# A nanobody against a bacterial HPr domain

The starting design is a nanobody that sits against a largely helical face of a bacterial HPr domain-containing protein. All structures and changes in binding described here come from computation rather than measurement.

Target: MVEKEIWVENRLGLHARPAAQVAQLAQKFDGDIILEKDGARVNARDLLALLALDCPQGTRLVLRAIGPQAQEAAAAIFSLFARKFGEK

Starting nanobody: QVQLVESGGGLVQAGGSLRLSCAASGSISGINLVGWYRQAPGKQRELVAAINSSGRTFYADSVKGRFTISRDNAKNTVYLQMNSLKPGDTAVYYCNLLKILRGSEEDYWGQGTQVTVSS

Residues are numbered sequentially along each chain, with no antibody numbering scheme.

The nanobody covers two patches. On the first, its CDR3 residues L98, I100, E105 and D107 spread over target A16, R17, A20, Q21 and Q24, while framework Y37 and W109 flank target H15. On the second, binder L33, L47, R56 and F58 cover target L47, L48, L51 and A52, and R56 forms a salt bridge with target D46. Each mutant is compared with its parent, the best design so far.

## 1. L33I and R56K

Predicted affinity is compromised by L33I with R56K. In the parent, CDR1 residue L33 rests on target L47 and L51, and CDR2 residue R56 pairs with target D46. Both mutations are conservative, yet the mutant has no reliable pose. Altered branching or a shorter cation could be responsible.

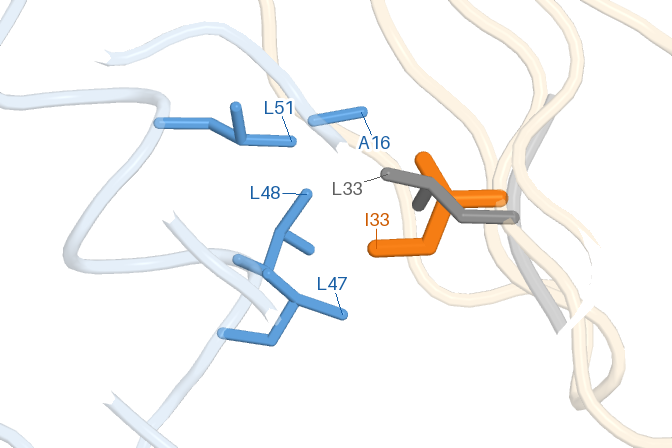
L33I near target A16, L47, L48 and L51, with the old side chain gray, the new one orange and target residues blue. In every panel, a dashed line is a polar contact in that particular model; some don't hold up in repeat predictions, and the text doesn't count them.

## 2. I100L

Following I100L, the nanobody is predicted to bind more weakly. I100 in CDR3 lies against target A20 and Q24, whereas the leucine mutant cannot be placed with confidence. The two residues are isomers, so shape probably matters here beyond hydrophobicity.

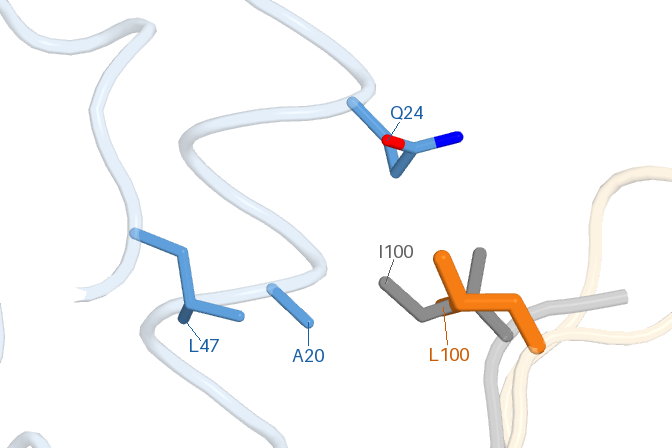
I100L laid onto the parent's pose, with target A20, Q24 and L47.

## 3. L33F and R56K

For predicted binding, L33F with R56K is detrimental. No dependable pose emerges. A rigid ring may crowd the target leucines that L33 touches, but the lysine, shared with mutant 1, could explain both results.

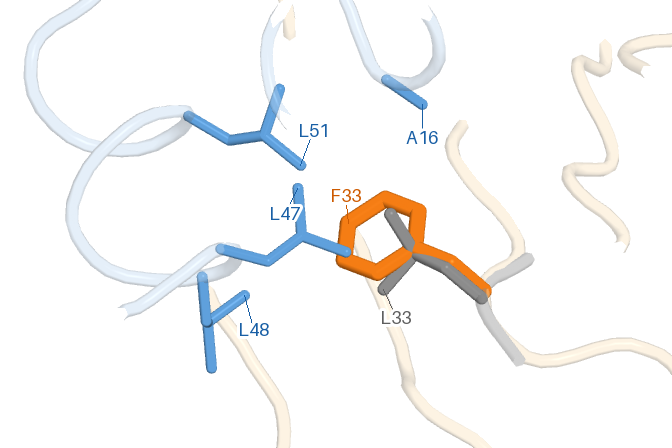
L33F beside target A16, L47, L48 and L51.

## 4. L33V and T57V

The computed outcome for L33V with T57V is a large loss, and the pose is uncertain. Valine may be too short to reach target L47 and L51. Binder T57 only grazes target L48, but losing its hydroxyl could affect CDR2, so the cause remains open.

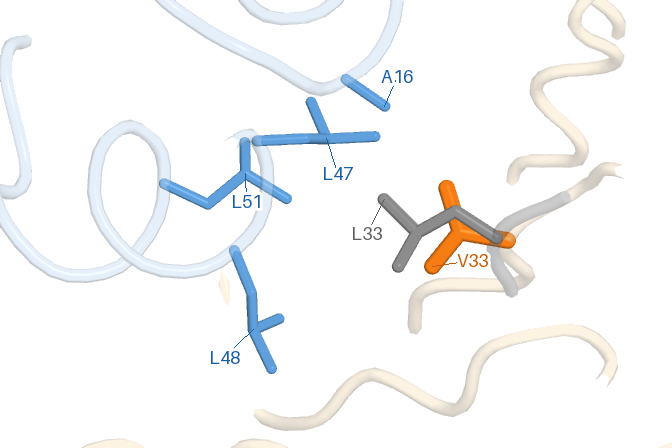
L33V laid onto the parent's pose, with target A16, L47, L48 and L51.

## 5. R56Y

The R56Y mutant probably binds far less strongly. Arginine offers a charge to target D46 and an aliphatic stem to target L48. Tyrosine cannot form that salt bridge, which may be why no convincing pose is found.

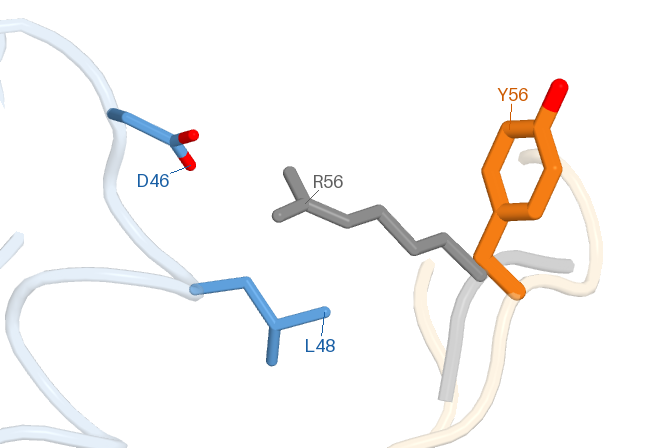
R56Y laid onto the parent's pose, with target D46 and L48.

## 6. I100A and D107E

Together, I100A and D107E likely make the binder neither tighter nor looser. The parent's I100 meets target A20 and Q24, and its D107 meets target R17. Neither replacement keeps a steady contact, and the nanobody sits differently, so the tie says little about the original interface. The parent is retained.

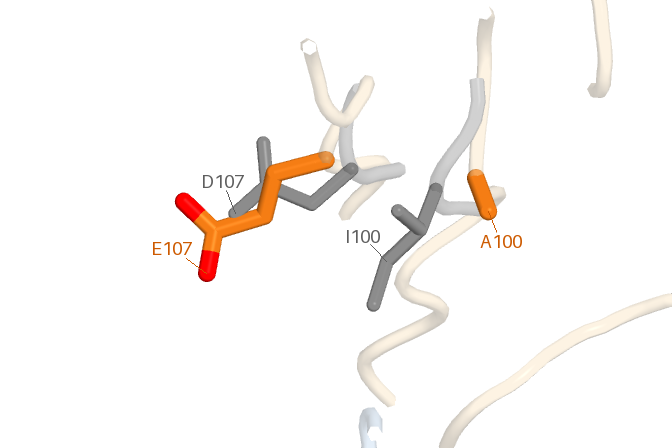
I100A and D107E, with the parent laid onto the new pose and no target residue close enough to draw.

## 7. E105I

Predicted affinity is improved by E105I. The CDR3 glutamate touches target A20 and Q21 and makes a backbone hydrogen bond to target R17. Isoleucine loses that bond but keeps both packing partners and adds target Q24. A nonpolar side chain plausibly suits the alanine methyl and glutamine stems, and costs less to bury than a carboxylate. This mutant becomes the parent.

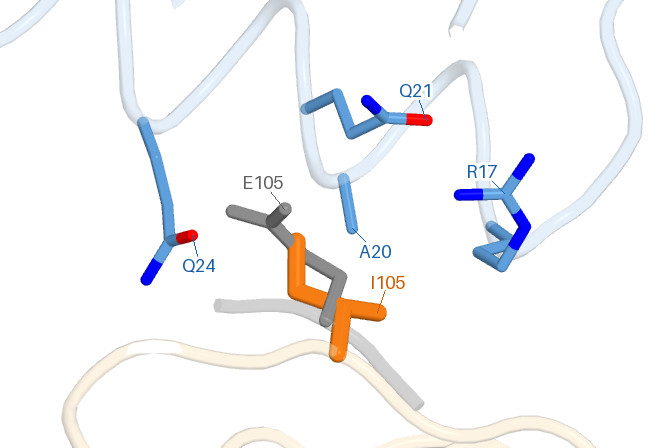
E105I beside target R17, A20, Q21 and Q24.

## 8. F58A and L98N

Following F58A and L98N, the nanobody is expected to bind far more weakly. In CDR2, position 58 exchanges target A52 for target L48. In CDR3, L98 spans target A16, R17 and A20, while asparagine reaches only A16. Both mutations remove nonpolar surface, and either could account for the drop.

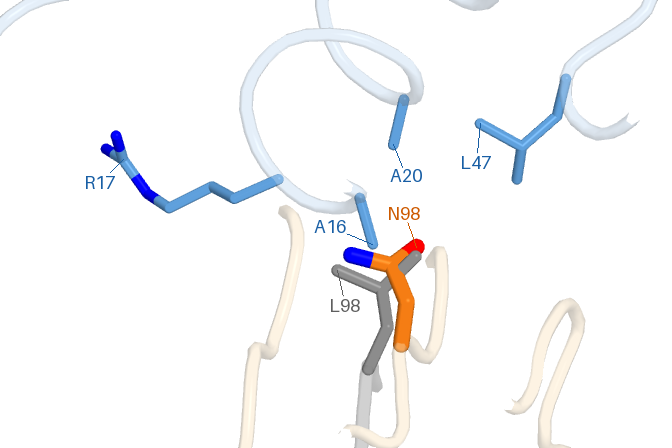
L98N beside target A16, R17, A20 and L47.

## 9. N32Y and I105E

For modelled binding, N32Y with I105E is detrimental. Binder position 32 has no steady target contact before or after. The restored glutamate touches target A20, Q21 and Q24 just as isoleucine does, so contacts alone give no explanation. The result fits a nonpolar preference at 105, although the tyrosine may contribute.

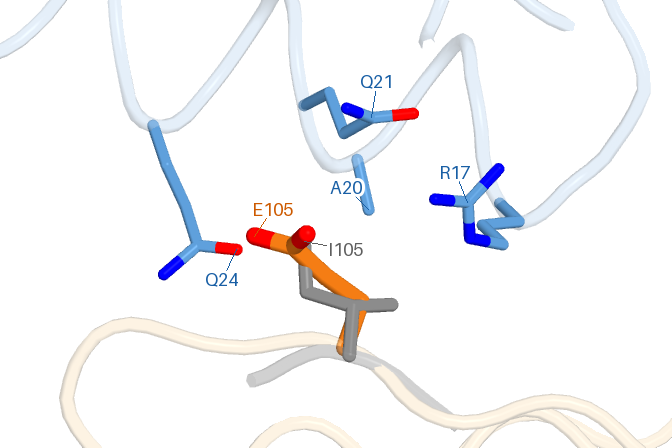
I105E beside target R17, A20, Q21 and Q24.

## 10. G103D

The predicted outcome for G103D is a loss. This CDR3 glycine has no steady target contact, and aspartate merely brushes target Q24. Binder L101 gains a backbone hydrogen bond to Q24, but binder W109 leaves target H15. Replacing the flexible glycine may reshape the loop at that contact's expense.

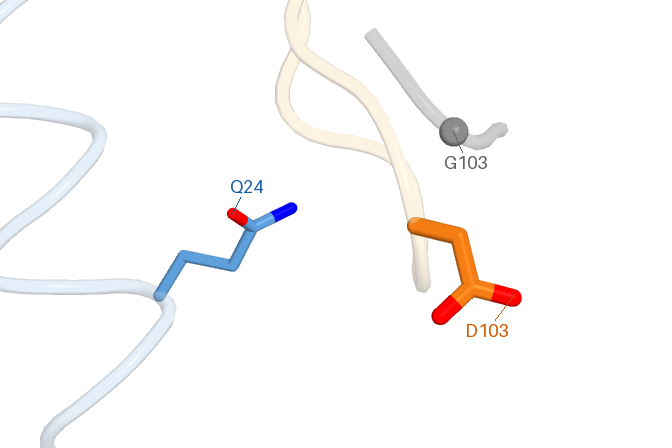
G103D near target Q24.

## 11. R56W and I105N

The mutant carrying R56W and I105N probably binds far less strongly, and its placement is unresolved. Tryptophan removes the charge facing target D46, while asparagine puts a polar amide where isoleucine covers target A20, Q21 and Q24. Both patches may suffer.

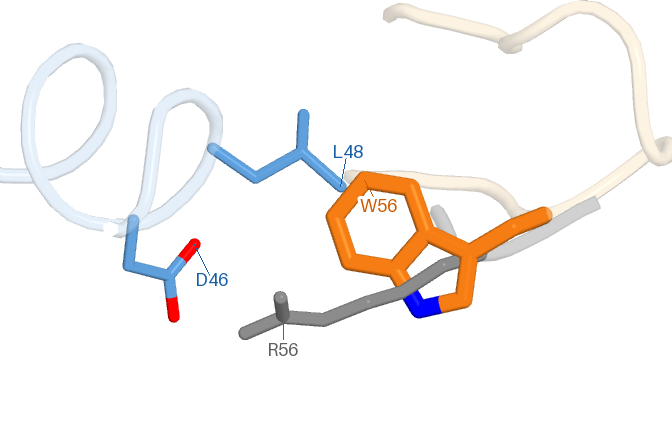
R56W laid onto the parent's pose, with target D46 and L48.

## 12. R56Y

R56Y, now alongside I105, likely makes the nanobody a looser binder than its parent. This time a pose is available: the salt bridge to target D46 is gone, and the ring only skims target L48. The aromatic side chain seems to replace neither of arginine's roles.

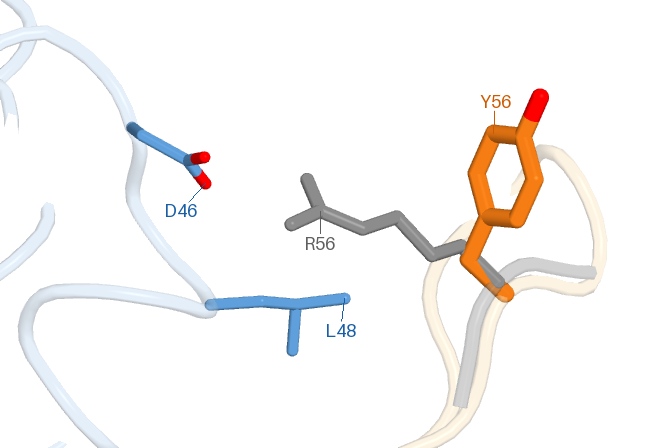
R56Y beside target D46 and L48.

## 13. N52L and F58L

Predicted affinity is greatly improved by N52L with F58L. Binder position 52 stays against target L48, while L58 adds target L51 to the phenylalanine's contact with target A52. Framework R45 gains target L12, and binder L47 releases target L51. Flexible aliphatic side chains may fit this leucine-rich patch better, though neither mutation is tested alone. Both are carried forward.

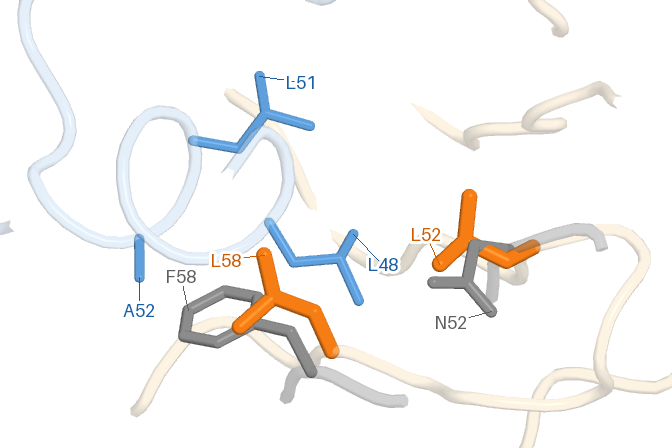
F58L and N52L beside target L48, L51 and A52.

## 14. L52Y

Following L52Y, the nanobody is predicted to bind far more weakly. Leucine nestles against target L48, but the tyrosine mutant has no trustworthy pose. A site that accepts asparagine and leucine may lack room for a ring.

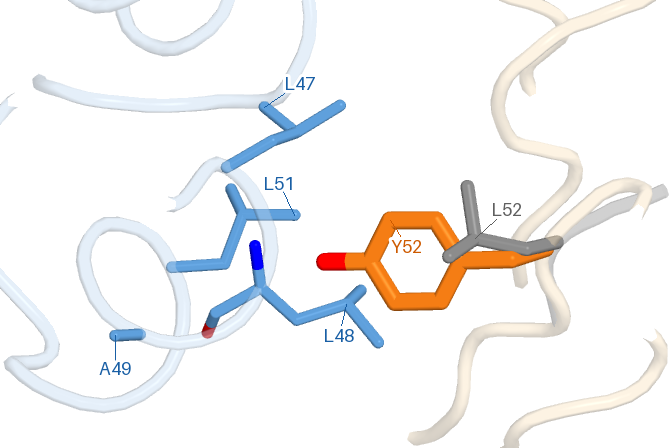
L52Y laid onto the parent's pose, with target L47, L48, A49 and L51.

## 15. L58W and I100H

For computed binding, L58W with I100H is strongly detrimental. Tryptophan keeps target A52 but trades target L51 for L48. Binder L47 returns to target L51, and binder R45 loses target L12, suggesting that the large ring undoes the arrangement of mutant 13. Histidine may also contribute, swapping isoleucine's faint contacts with target Q24 and L47 for one with A20.

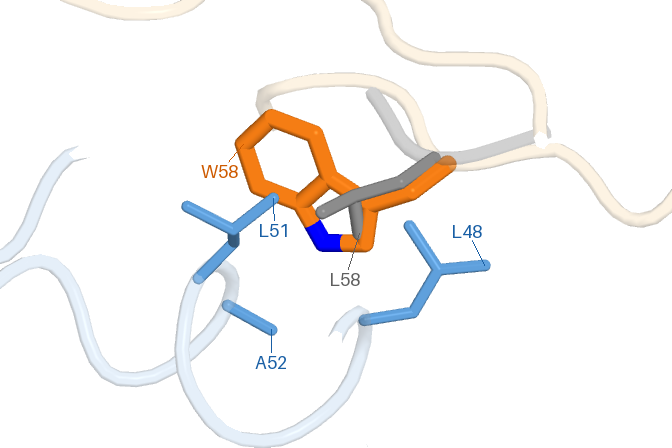
L58W beside target L48, L51 and A52.

## 16. D107E

The predicted outcome for D107E is a large loss. Glutamate still touches target R17 and adds a hydrogen bond to target H15, but its charge lies close to target E87, and binder R45 loses target L12. In this pose, repulsion and lost packing appear to outweigh the new bond. Mutant 6 tolerates the same mutation, but with I100A and in another pose.

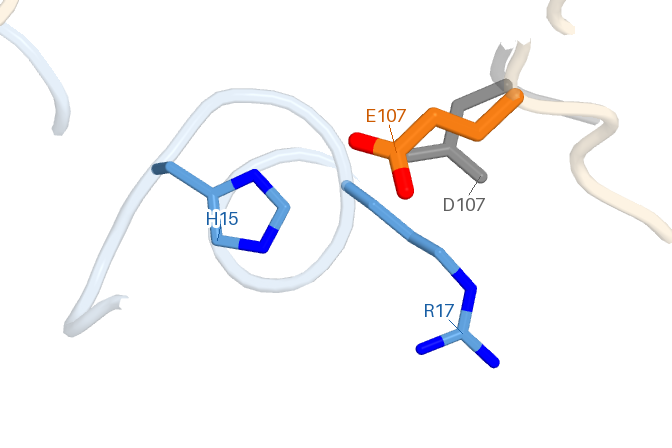
D107E beside target H15 and R17.

## 17. L52N and I105K

The mutant with L52N and I105K probably binds far less strongly. The pose changes: lysine abandons target A20, Q21 and Q24 for a salt bridge with target D46, and asparagine moves from target L48 to L51, hydrogen-bonding to its backbone. These new polar bonds apparently cannot repay the loss of the original fit.

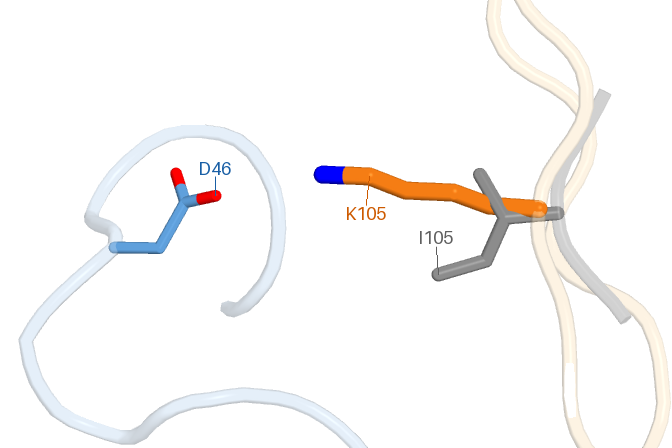
I105K near target D46, with the parent laid onto the new pose.

## 18. L98R and L101Q

L98R with L101Q likely makes a far looser binder, with no well-defined pose. L98 lies on target A16, R17 and A20, where arginine would bring one positive charge close to another. Binder L101 hardly meets target Q24, so L98R is the likelier cause, though it is not isolated.

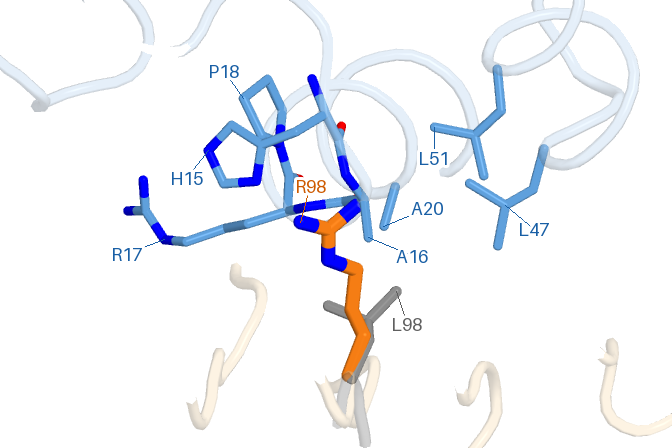
L98R laid onto the parent's pose, with target H15, A16, R17, P18, A20, L47 and L51.

## 19. L52N and I105L

Predicted affinity is improved by L52N with I105L. The restored asparagine makes only light contact with target L48, and L105 covers target A20, Q21 and Q24, as isoleucine does. The contacts do not explain the gain, though leucine may fit the helix more closely. Leucine at 52 is evidently dispensable here, and both mutations are kept.

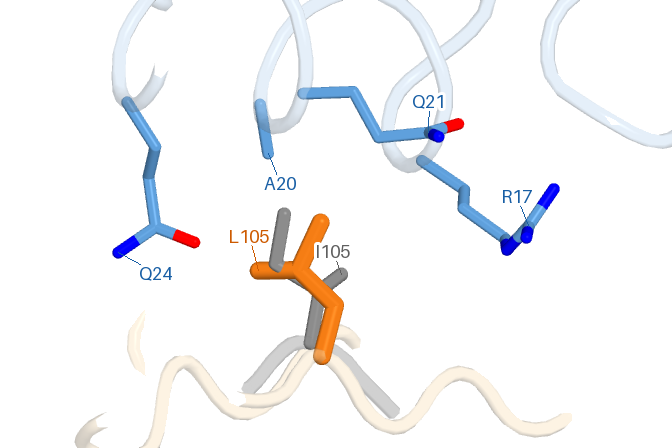
I105L beside target R17, A20, Q21 and Q24.

## The resulting design

Mutant 19 is the best overall. It differs from the start only by F58L and E105L, has a confidently modelled interface and is predicted to bind far more strongly.

Final nanobody: QVQLVESGGGLVQAGGSLRLSCAASGSISGINLVGWYRQAPGKQRELVAAINSSGRTLYADSVKGRFTISRDNAKNTVYLQMNSLKPGDTAVYYCNLLKILRGSLEDYWGQGTQVTVSS

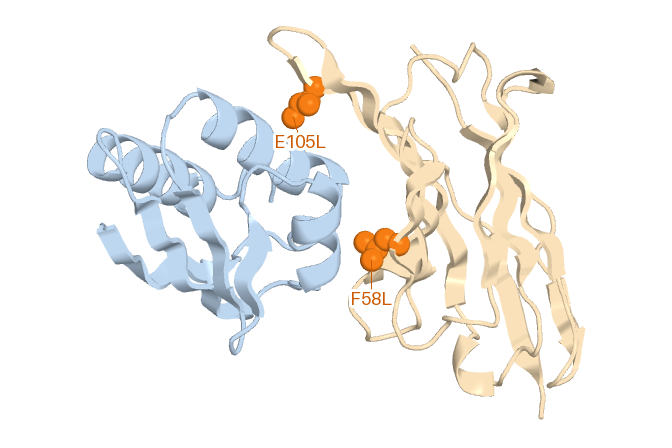
The final complex, with the target pale blue, the binder pale orange and side chains that differ from the start as orange spheres.

## What this target wants

The predictions favor medium-sized aliphatic side chains on both patches. Binder L105 covers target A20, Q21 and Q24, L98 meets target A16 and R17, L58 covers target L51 and A52, and L33 reaches target A16 and L47. Of these, only position 105 is tested by a lone mutation.

Around this core, the models favor arginine at binder position 56, paired with target D46, and the short aspartate at 107, against target R17. Framework residues complete the interface: Y37 and W109 touch target H15, Y37 hydrogen-bonds to the backbone of target A16, and R45 rests on target L12.

The predictions disfavor aromatic rings at binder positions 52 and 56, leucine at 100, aspartate at 103 and, in this pose, glutamate at 107. Paired mutations also caution against polar or charged residues at 98 and 105, and against very small or very large ones at 58. Extra hydrogen bonds or salt bridges bring no predicted gain where existing packing is lost.